The site on this cupin domain protein from Burkholderiales posed a mixed chemical problem. Nonpolar side chains lay among acidic, basic and amide groups, so a binder had to cover greasy surface without burying charges unpaired. All structures and outcomes described here were computed, not measured.

Target sequence: MTPEYKIQFEQMEWVEVGDGMRFKRFQQDELQLRLVEWDKAMVHPNWCLKGHIGYMVEGEVEIDIAGKVFNYKKGDVFVLPDGEAHKHRPKVLTEKAQFFAVEKVS

Starting nanobody: QVQLVESGGGLVQAEGSLRLSCLVSGDTSDIYSMGWYRQAPGKQREFVARITISGSIKYADSVRGRFTISKDNSKKTLYLQMGSLQPEDTAVYYCRLVTYFDYWGQGTQVTVSS

Co-folded model of the target and the binder:
Amino acid sequence: MTPEYKIQFEQMEWVEVGDGMRFKRFQQDELQLRLVEWDKAMVHPNWCLKGHIGYMVEGEVEIDIAGKVFNYKKGDVFVLPDGEAHKHRPKVLTEKAQFFAVEKVS
Amino acid sequence: QVQLVESGGGLVQAEGSLRLSCLVSGDTSDIYSMGWYRQAPGKQREFVARITISGSIKYADSVRGRFTISKDNSKKTLYLQMGSLQPEDTAVYYCRLVTYFDYWGQGTQVTVSS
Repeated sequence: MTPEYKIQFEQMEWVEVGDGMRFKRFQQDELQLRLVEWDKAMVHPNWCLKGHIGYMVEGEVEIDIAGKVFNYKKGDVFVLPDGEAHKHRPKVLTEKAQFFAVEKVS
Repeated sequence: QVQLVESGGGLVQAEGSLRLSCLVSGDTSDIYSMGWYRQAPGKQREFVARITISGSIKYADSVRGRFTISKDNSKKTLYLQMGSLQPEDTAVYYCRLVTYFDYWGQGTQVTVSS
């Protein structure tokens, strides 16, 4: 099968999650691509154990990574491996934040 | 490794009721939202109802007041109580689980006869 070489997020519908979250997603093979948008009302009550590599498109967030807090703003990259040792929990600092992320499907 | 199994569909007369169930199995540690969608023949899949991890509930206007979404965390089951069913509610109903991924069940057929 021929892979998609160009992904046009503007042509996709948002997955409306609720709780201040929505995203667009595309999965090909073992990778998922997401354009994620959070607003300041975003509620993330649980630690995430899923690895992400992401690029901040807009806004600013804090990410608590296993007890150590990092700030990310436009242009910054976060690199989070899978697993409990790298568990993380975000907080939106601006009215809106947007990032592009890549995650392994499995 | 998330699996969704819908049940409870069937044939029912107009003004009747059905209760759909969606059993969730596998790693559910990152659920942000659970919901129901439906697809009638020849139409696009449409939103029906959803409930978020914070407990926020939303319904499509076409089902508000007739359908009730709920969940039982101990049984890992999502429900859709459908009342006052009409022929236009005929569709395949899909359970959806939103994490960082987007999981769908195989669907259960609901047919409402006049």

Numbering runs sequentially along each chain rather than following an antibody scheme, and every swap was made in the binder. At the start, its CDR1 loop lay against target Val17, Met21 and His44, and CDR2 met target Gly18, Asp19 and Pro45. CDR3 reached from target Val15 and Phe23 to Gln32, Arg34 and Lys50.

## Round 1: CDR2

T52W with I53Y was predicted to destabilize the complex greatly. Binder Thr52 had packed against target Gly18 and Asp19, hydrogen-bonding to the latter, while binder Ile53 rested on target Pro45. The variant could not be placed reliably, perhaps because this target loop left no room for the added bulk.

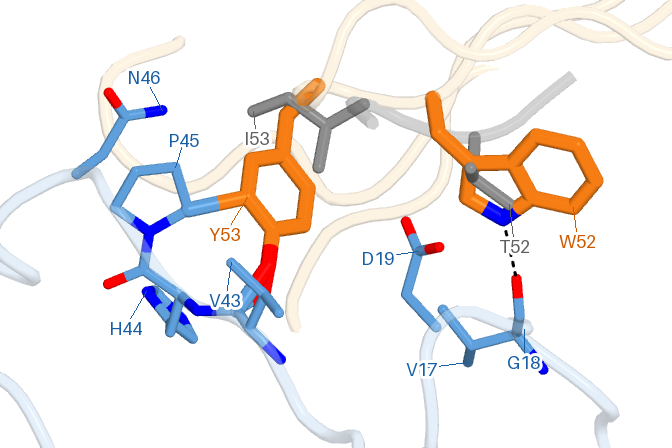
T52W and I53Y near target Gly18, Asp19 and Pro45, with old side chains gray, new ones orange and target residues blue. Dashes in these pictures mark polar contacts in a single prediction; some don't hold up in repeat predictions, and the text doesn't count them.

## Round 2: CDR1

Introducing Y32L gave tighter predicted binding. Leucine still touched target Val17 and His44, but gave up tyrosine's hydrogen bond to His44 and its contact with Met21. Binder Arg50 gained a hydrogen bond to the backbone of target Val17, suggesting that the smaller side chain let the binder settle better. This became the running best.

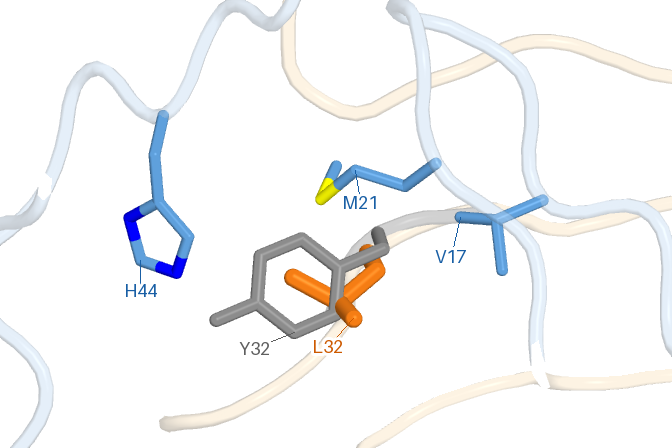
Y32L with target Val17, Met21 and His44.

## Round 3: CDR2 and CDR3

For I53L with R96F, the predicted change in binding was a large decrease. Binder Leu53 stayed on target Pro45, while binder Phe96 lost arginine's faint contact with target Val15. Binder Ser33 and Arg50 both lost hydrogen bonds to the target's Val17 backbone, which may have outweighed a new salt bridge from binder Asp102 to target Arg25.

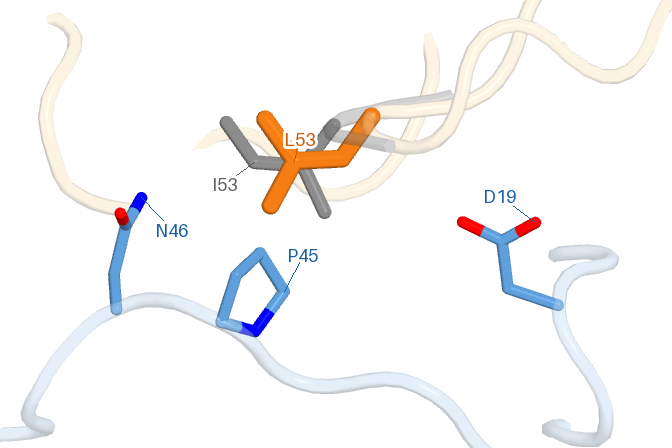
I53L with target Asp19, Pro45 and Asn46.

## Round 4: CDR1 and CDR3

The swaps were L32H and R96I, and the modelled hold on the target became much looser. Binder His32 touched target Val17 and Met21 but not His44, and binder Ile96 made no lasting contact. Binder Tyr100 also lost a hydrogen bond to target His44. Either swap could have been responsible.

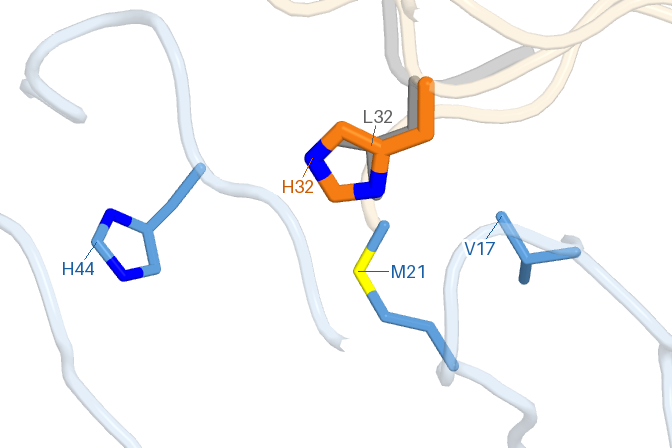
L32H with target Val17, Met21 and His44.

## Round 5: CDR2 and CDR3

Relative to the running best, R50W with F101W lowered the predicted affinity sharply. Binder Trp50 only grazed target Glu16 and Val17, forfeiting arginine's hydrogen bond to the Val17 backbone. Binder Trp101 kept phenylalanine's contacts with target Gln32 and Val105 but lost Lys50. Neither larger ring appeared to gain useful packing.

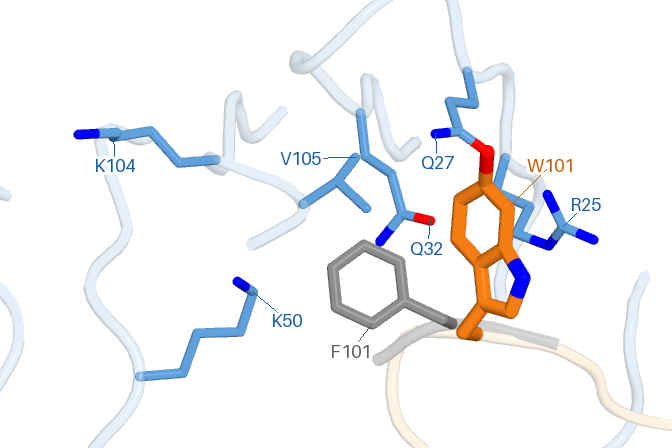
F101W with target Gln32, Lys50 and Val105.

## Round 6: CDR1

L32I was computed to destabilize the complex severely. Leucine had fitted against target Val17 and His44, whereas its isomer yielded no dependable binding arrangement. Branching next to the backbone probably suited this position poorly, despite the similar hydrophobicity.

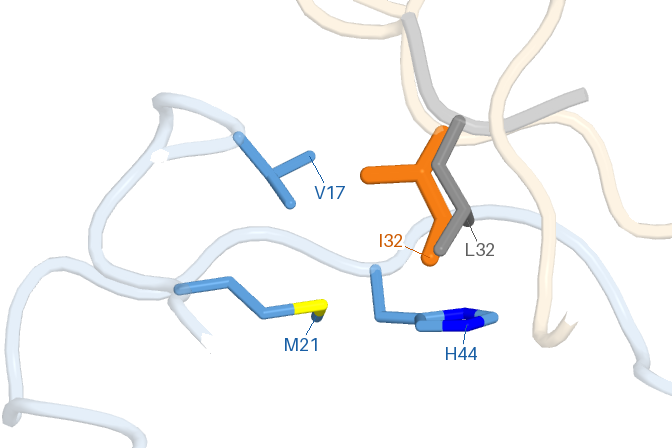
L32I with target Val17, Met21 and His44.

## Round 7: CDR3

Introducing Y100W and D102F loosened predicted binding. Binder Trp100 retained target Gln32 and Lys50, but lost tyrosine's contacts with Arg34, Cys48 and His52 and its hydrogen bond to His44. Binder Phe102 added target Val15 while staying on Arg25, apparently without compensating.

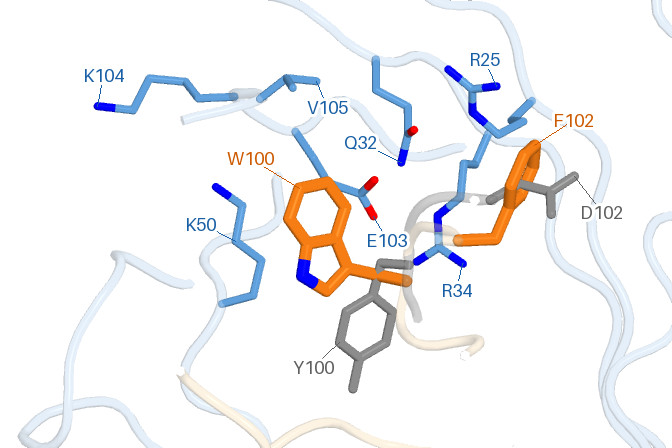
Y100W and D102F with target Arg25, Gln32, Arg34 and Lys50.

## Round 8: CDR3

For F101I, predicted binding was essentially unchanged, and the running best stood. Isoleucine left target Gln32, Lys50 and Val105 for Arg25, and binder Tyr100 shed its contacts with target Arg34, His44 and Cys48. The aromatic ring at binder position 101 therefore seemed dispensable.

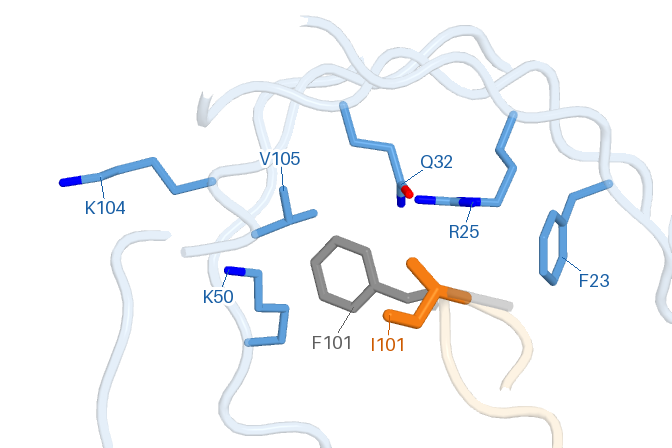
F101I with target Arg25, Gln32, Lys50 and Val105.

## Round 9: CDR2

The swap was T52L, and the modelled hold became far looser. Leucine removed the hydroxyl that had hydrogen-bonded to target Asp19 and added bulk beside Gly18. As in round 1, no reliable complex emerged, suggesting that this position needed a small polar side chain.

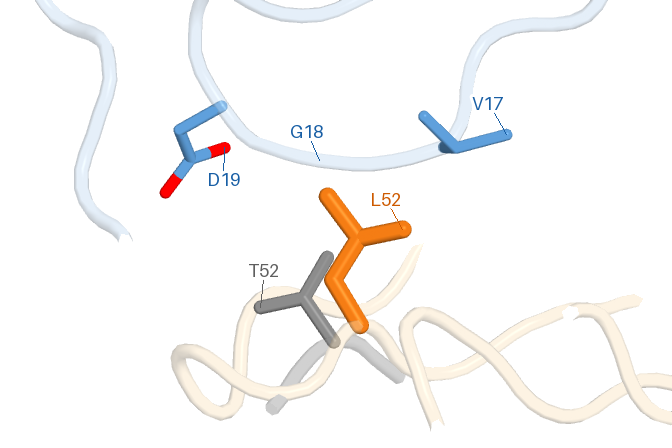
T52L with target Val17, Gly18 and Asp19.

## Round 10: CDR1

Relative to the running best, L32W lowered the predicted affinity. Tryptophan reached target Met21 and Phe23 as well as Val17, but left His44. Binder Ser33 and Arg50 lost their hydrogen bonds to the target's Val17 backbone, so the large ring may have pushed its neighbors off that strand.

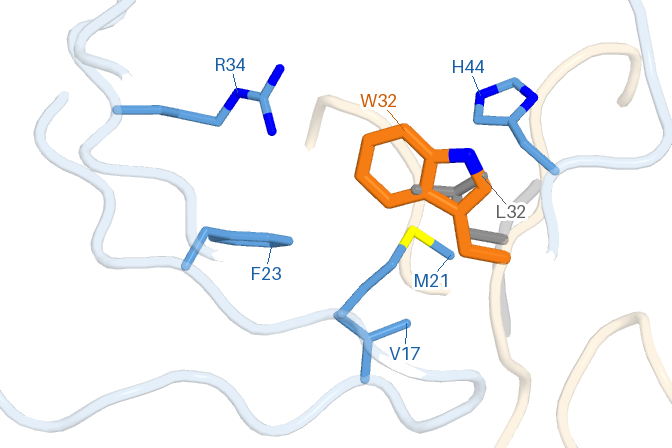
L32W with target Val17, Met21, Phe23 and His44.

## Round 11: CDR3

R96V with V98F was predicted to destabilize the complex greatly. Binder Phe98 kept target Val15 and traded Phe23 for Val17, while binder Val96 made no stable contact. Binder Arg50 lost its hydrogen bond to the target backbone, although binder Lys58 gained a salt bridge to target Glu16. The effects of the two swaps could not be separated.

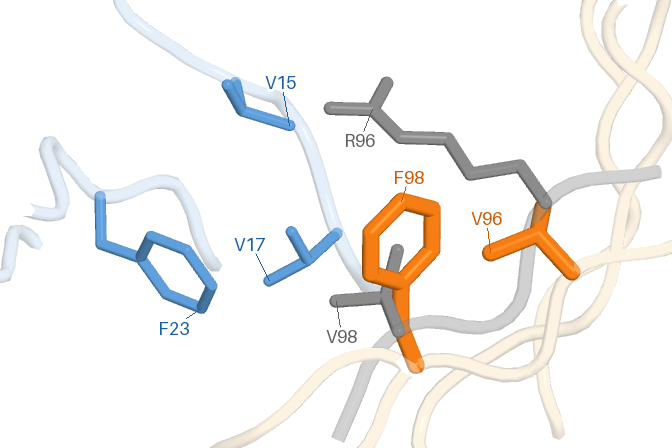
V98F and R96V with target Val15, Val17 and Phe23.

## Round 12: CDR1

Introducing D30E left predicted binding steady, and it was not kept. Aspartate had brushed target Leu49 and Lys50, and glutamate brushed Cys48 and Leu49. Lengthening an acid at the rim of the interface appeared to matter little.

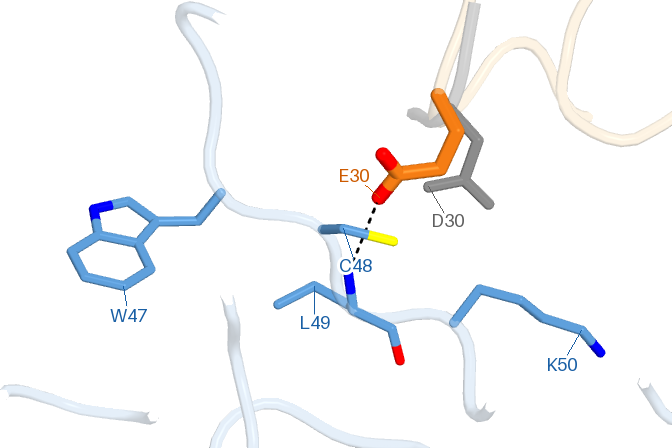
D30E with target Cys48, Leu49 and Lys50.

## Round 13: CDR3

For Y100D with F101Q, the predicted change in binding was an increase. Binder Asp100 gave up tyrosine's contacts with target His44, Cys48 and His52, but formed a salt bridge with Lys50 while still hydrogen-bonding to Gln32 and touching Arg34. Binder Gln101 left phenylalanine's partners and hydrogen-bonded to target Arg25. Polar groups plausibly suited this basic patch better than rings, despite the like charge of target Glu103 near the new aspartate. Both swaps entered the running best.

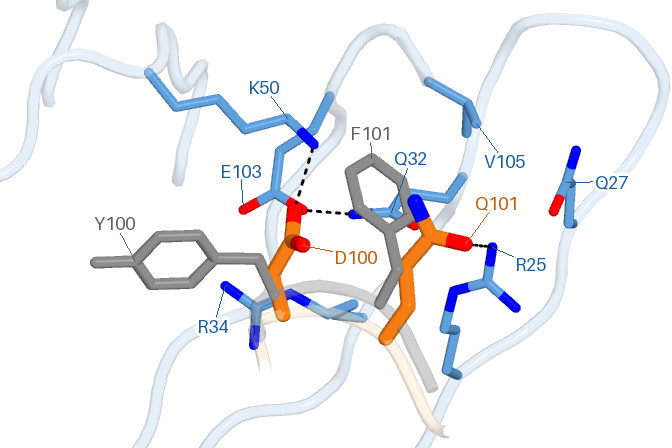
Y100D and F101Q with target Arg25, Gln32, Arg34, Lys50 and Glu103.

## Round 14: CDR1

The swaps were L32N and S33F, and the modelled hold became looser. Binder Asn32 touched target Val17 and Met21, as leucine by then did, but set an amide against these nonpolar groups. Binder Phe33 stayed on target Val17 without serine's hydrogen bond to its backbone. Either change could explain the loss.

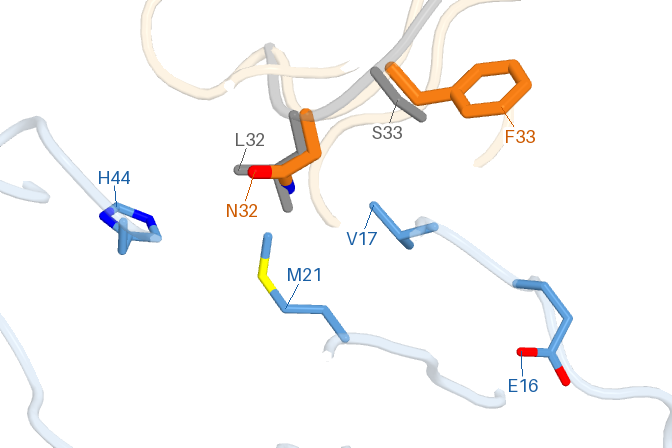
L32N and S33F with target Val17, Met21 and His44.

## Round 15: CDR1 and CDR3

Relative to the running best, I31V with V98I raised the predicted affinity. Binder position 31 made no lasting target contact before or after. Binder Ile98 kept valine's contacts with target Val15 and Phe23 and added Val17. Fuller nonpolar packing was the likelier cause, though neither swap was tested alone. Both were carried forward.

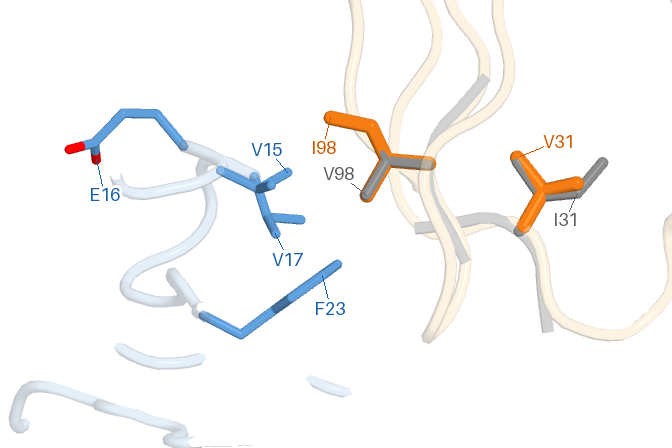
V98I and I31V with target Val15, Val17 and Phe23.

## Round 16: CDR1 and CDR2

S33T with S56D was predicted to leave the complex about as stable, and the pair was not kept. Binder Thr33 preserved serine's packing and hydrogen bond at target Val17, consistent with the retained hydroxyl. Binder position 56 only skimmed target Asp19 as either residue.

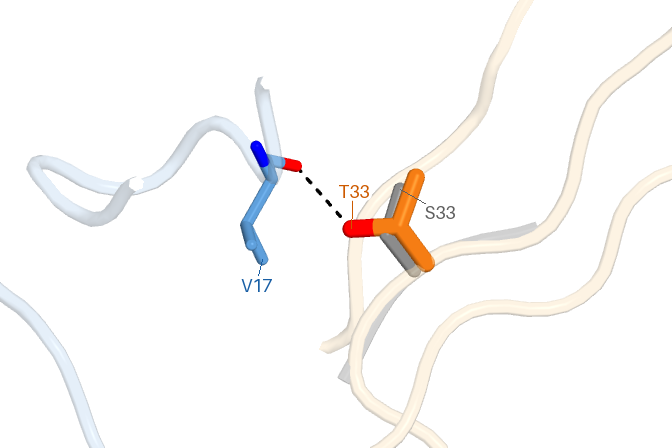
S33T with target Val17.

## Round 17: CDR3

Introducing I98F and D100Y gave much looser predicted binding. Binder Phe98 touched only target Val15, losing Val17 and Phe23. Binder Tyr100 still touched target Lys50 but could not form the salt bridge, and binder Gln101 lost its hydrogen bond to target Arg25. Both the nonpolar fit and the polar pairing appeared to suffer.

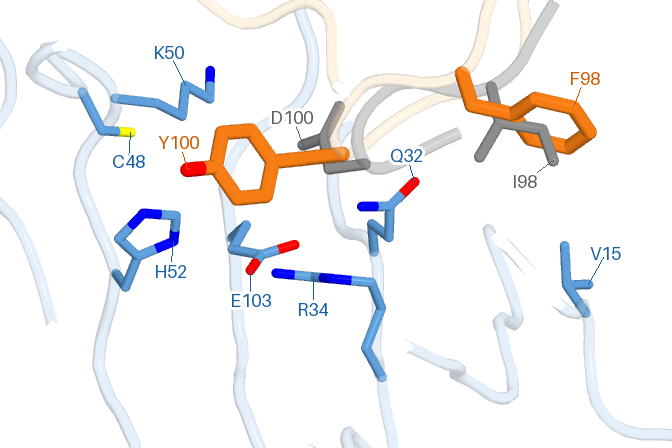
D100Y and I98F with target Val15, Gln32, Arg34 and Lys50.

## Round 18: CDR2

For R50P with S54R, the predicted change in binding was a steep decrease. Binder Arg54 replaced serine's hydrogen bonds to target Asp19 with a salt bridge and reached the backbone of target Ala41. Binder Arg50 had by then only grazed the target, and proline made no stable contact. Binder Ser33 lost target Val17 and binder Thr52 lost target Gly18, possibly because proline distorted the binder's backbone.

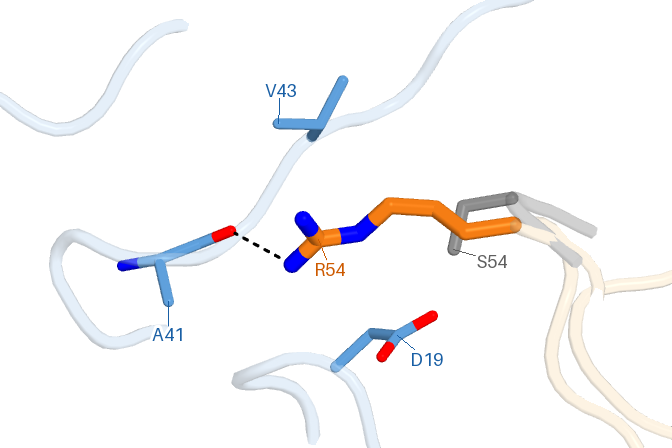
S54R with target Asp19, Ala41 and Val43.

## Round 19: CDR3

The swap was T99V, and the modelled hold became looser. Both side chains scarcely touched target Phe23, so direct contacts did not explain the result. Binder Asp100 lost its packing on target Arg34, hinting that the threonine hydroxyl had helped shape the loop.

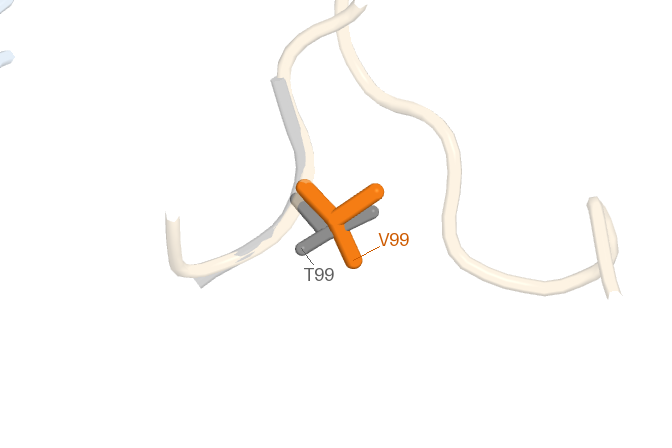
T99V, with no target residue close enough to be drawn.

## The best design and the preferences of the site

The best design came from round 15 and carried I31V, Y32L, V98I, Y100D and F101Q. It was predicted to bind far better than the starting nanobody, through a confidently modelled interface.

Final sequence: QVQLVESGGGLVQAEGSLRLSCLVSGDTSDVLSMGWYRQAPGKQREFVARITISGSIKYADSVRGRFTISKDNSKKTLYLQMGSLQPEDTAVYYCRLITDQDYWGQGTQVTVSS

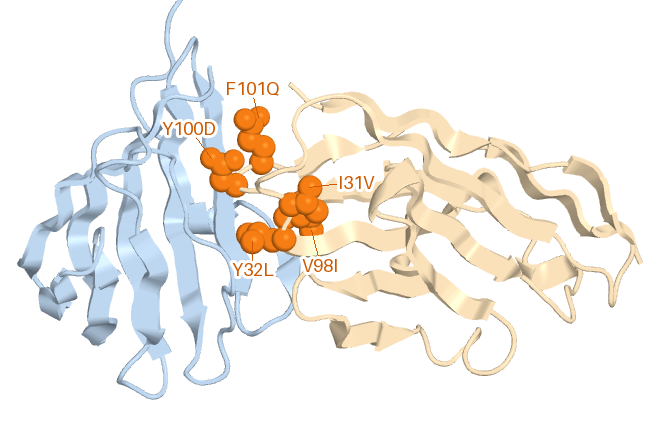
The whole final complex, with the target pale blue, the binder pale orange and side chains that differ from the start as orange spheres.

The predictions favored medium aliphatic side chains over the target's Val15, Val17, Met21 and Phe23, supplied by binder Leu32 and Ile98. They favored small hydroxyl residues along the neighboring strand and loop: serine or threonine at binder position 33 for the target's Val17 backbone, and binder Thr52 and Ser54 for target Asp19. Binder Ile53 covered target Pro45. At the target's basic patch, they favored an acid and an amide together, with binder Asp100 facing target Lys50 and binder Gln101 facing target Arg25.

The predictions disfavored isoleucine or tryptophan at binder position 32, bulky nonpolar residues at 52 and valine at 99. Phenylalanine at binder position 98 and replacements of binder Arg50 or Arg96 also fared badly, though always alongside another swap. Added bulk or a new salt bridge did not pay off when the hydrogen bonds to the target's Val17 backbone were lost.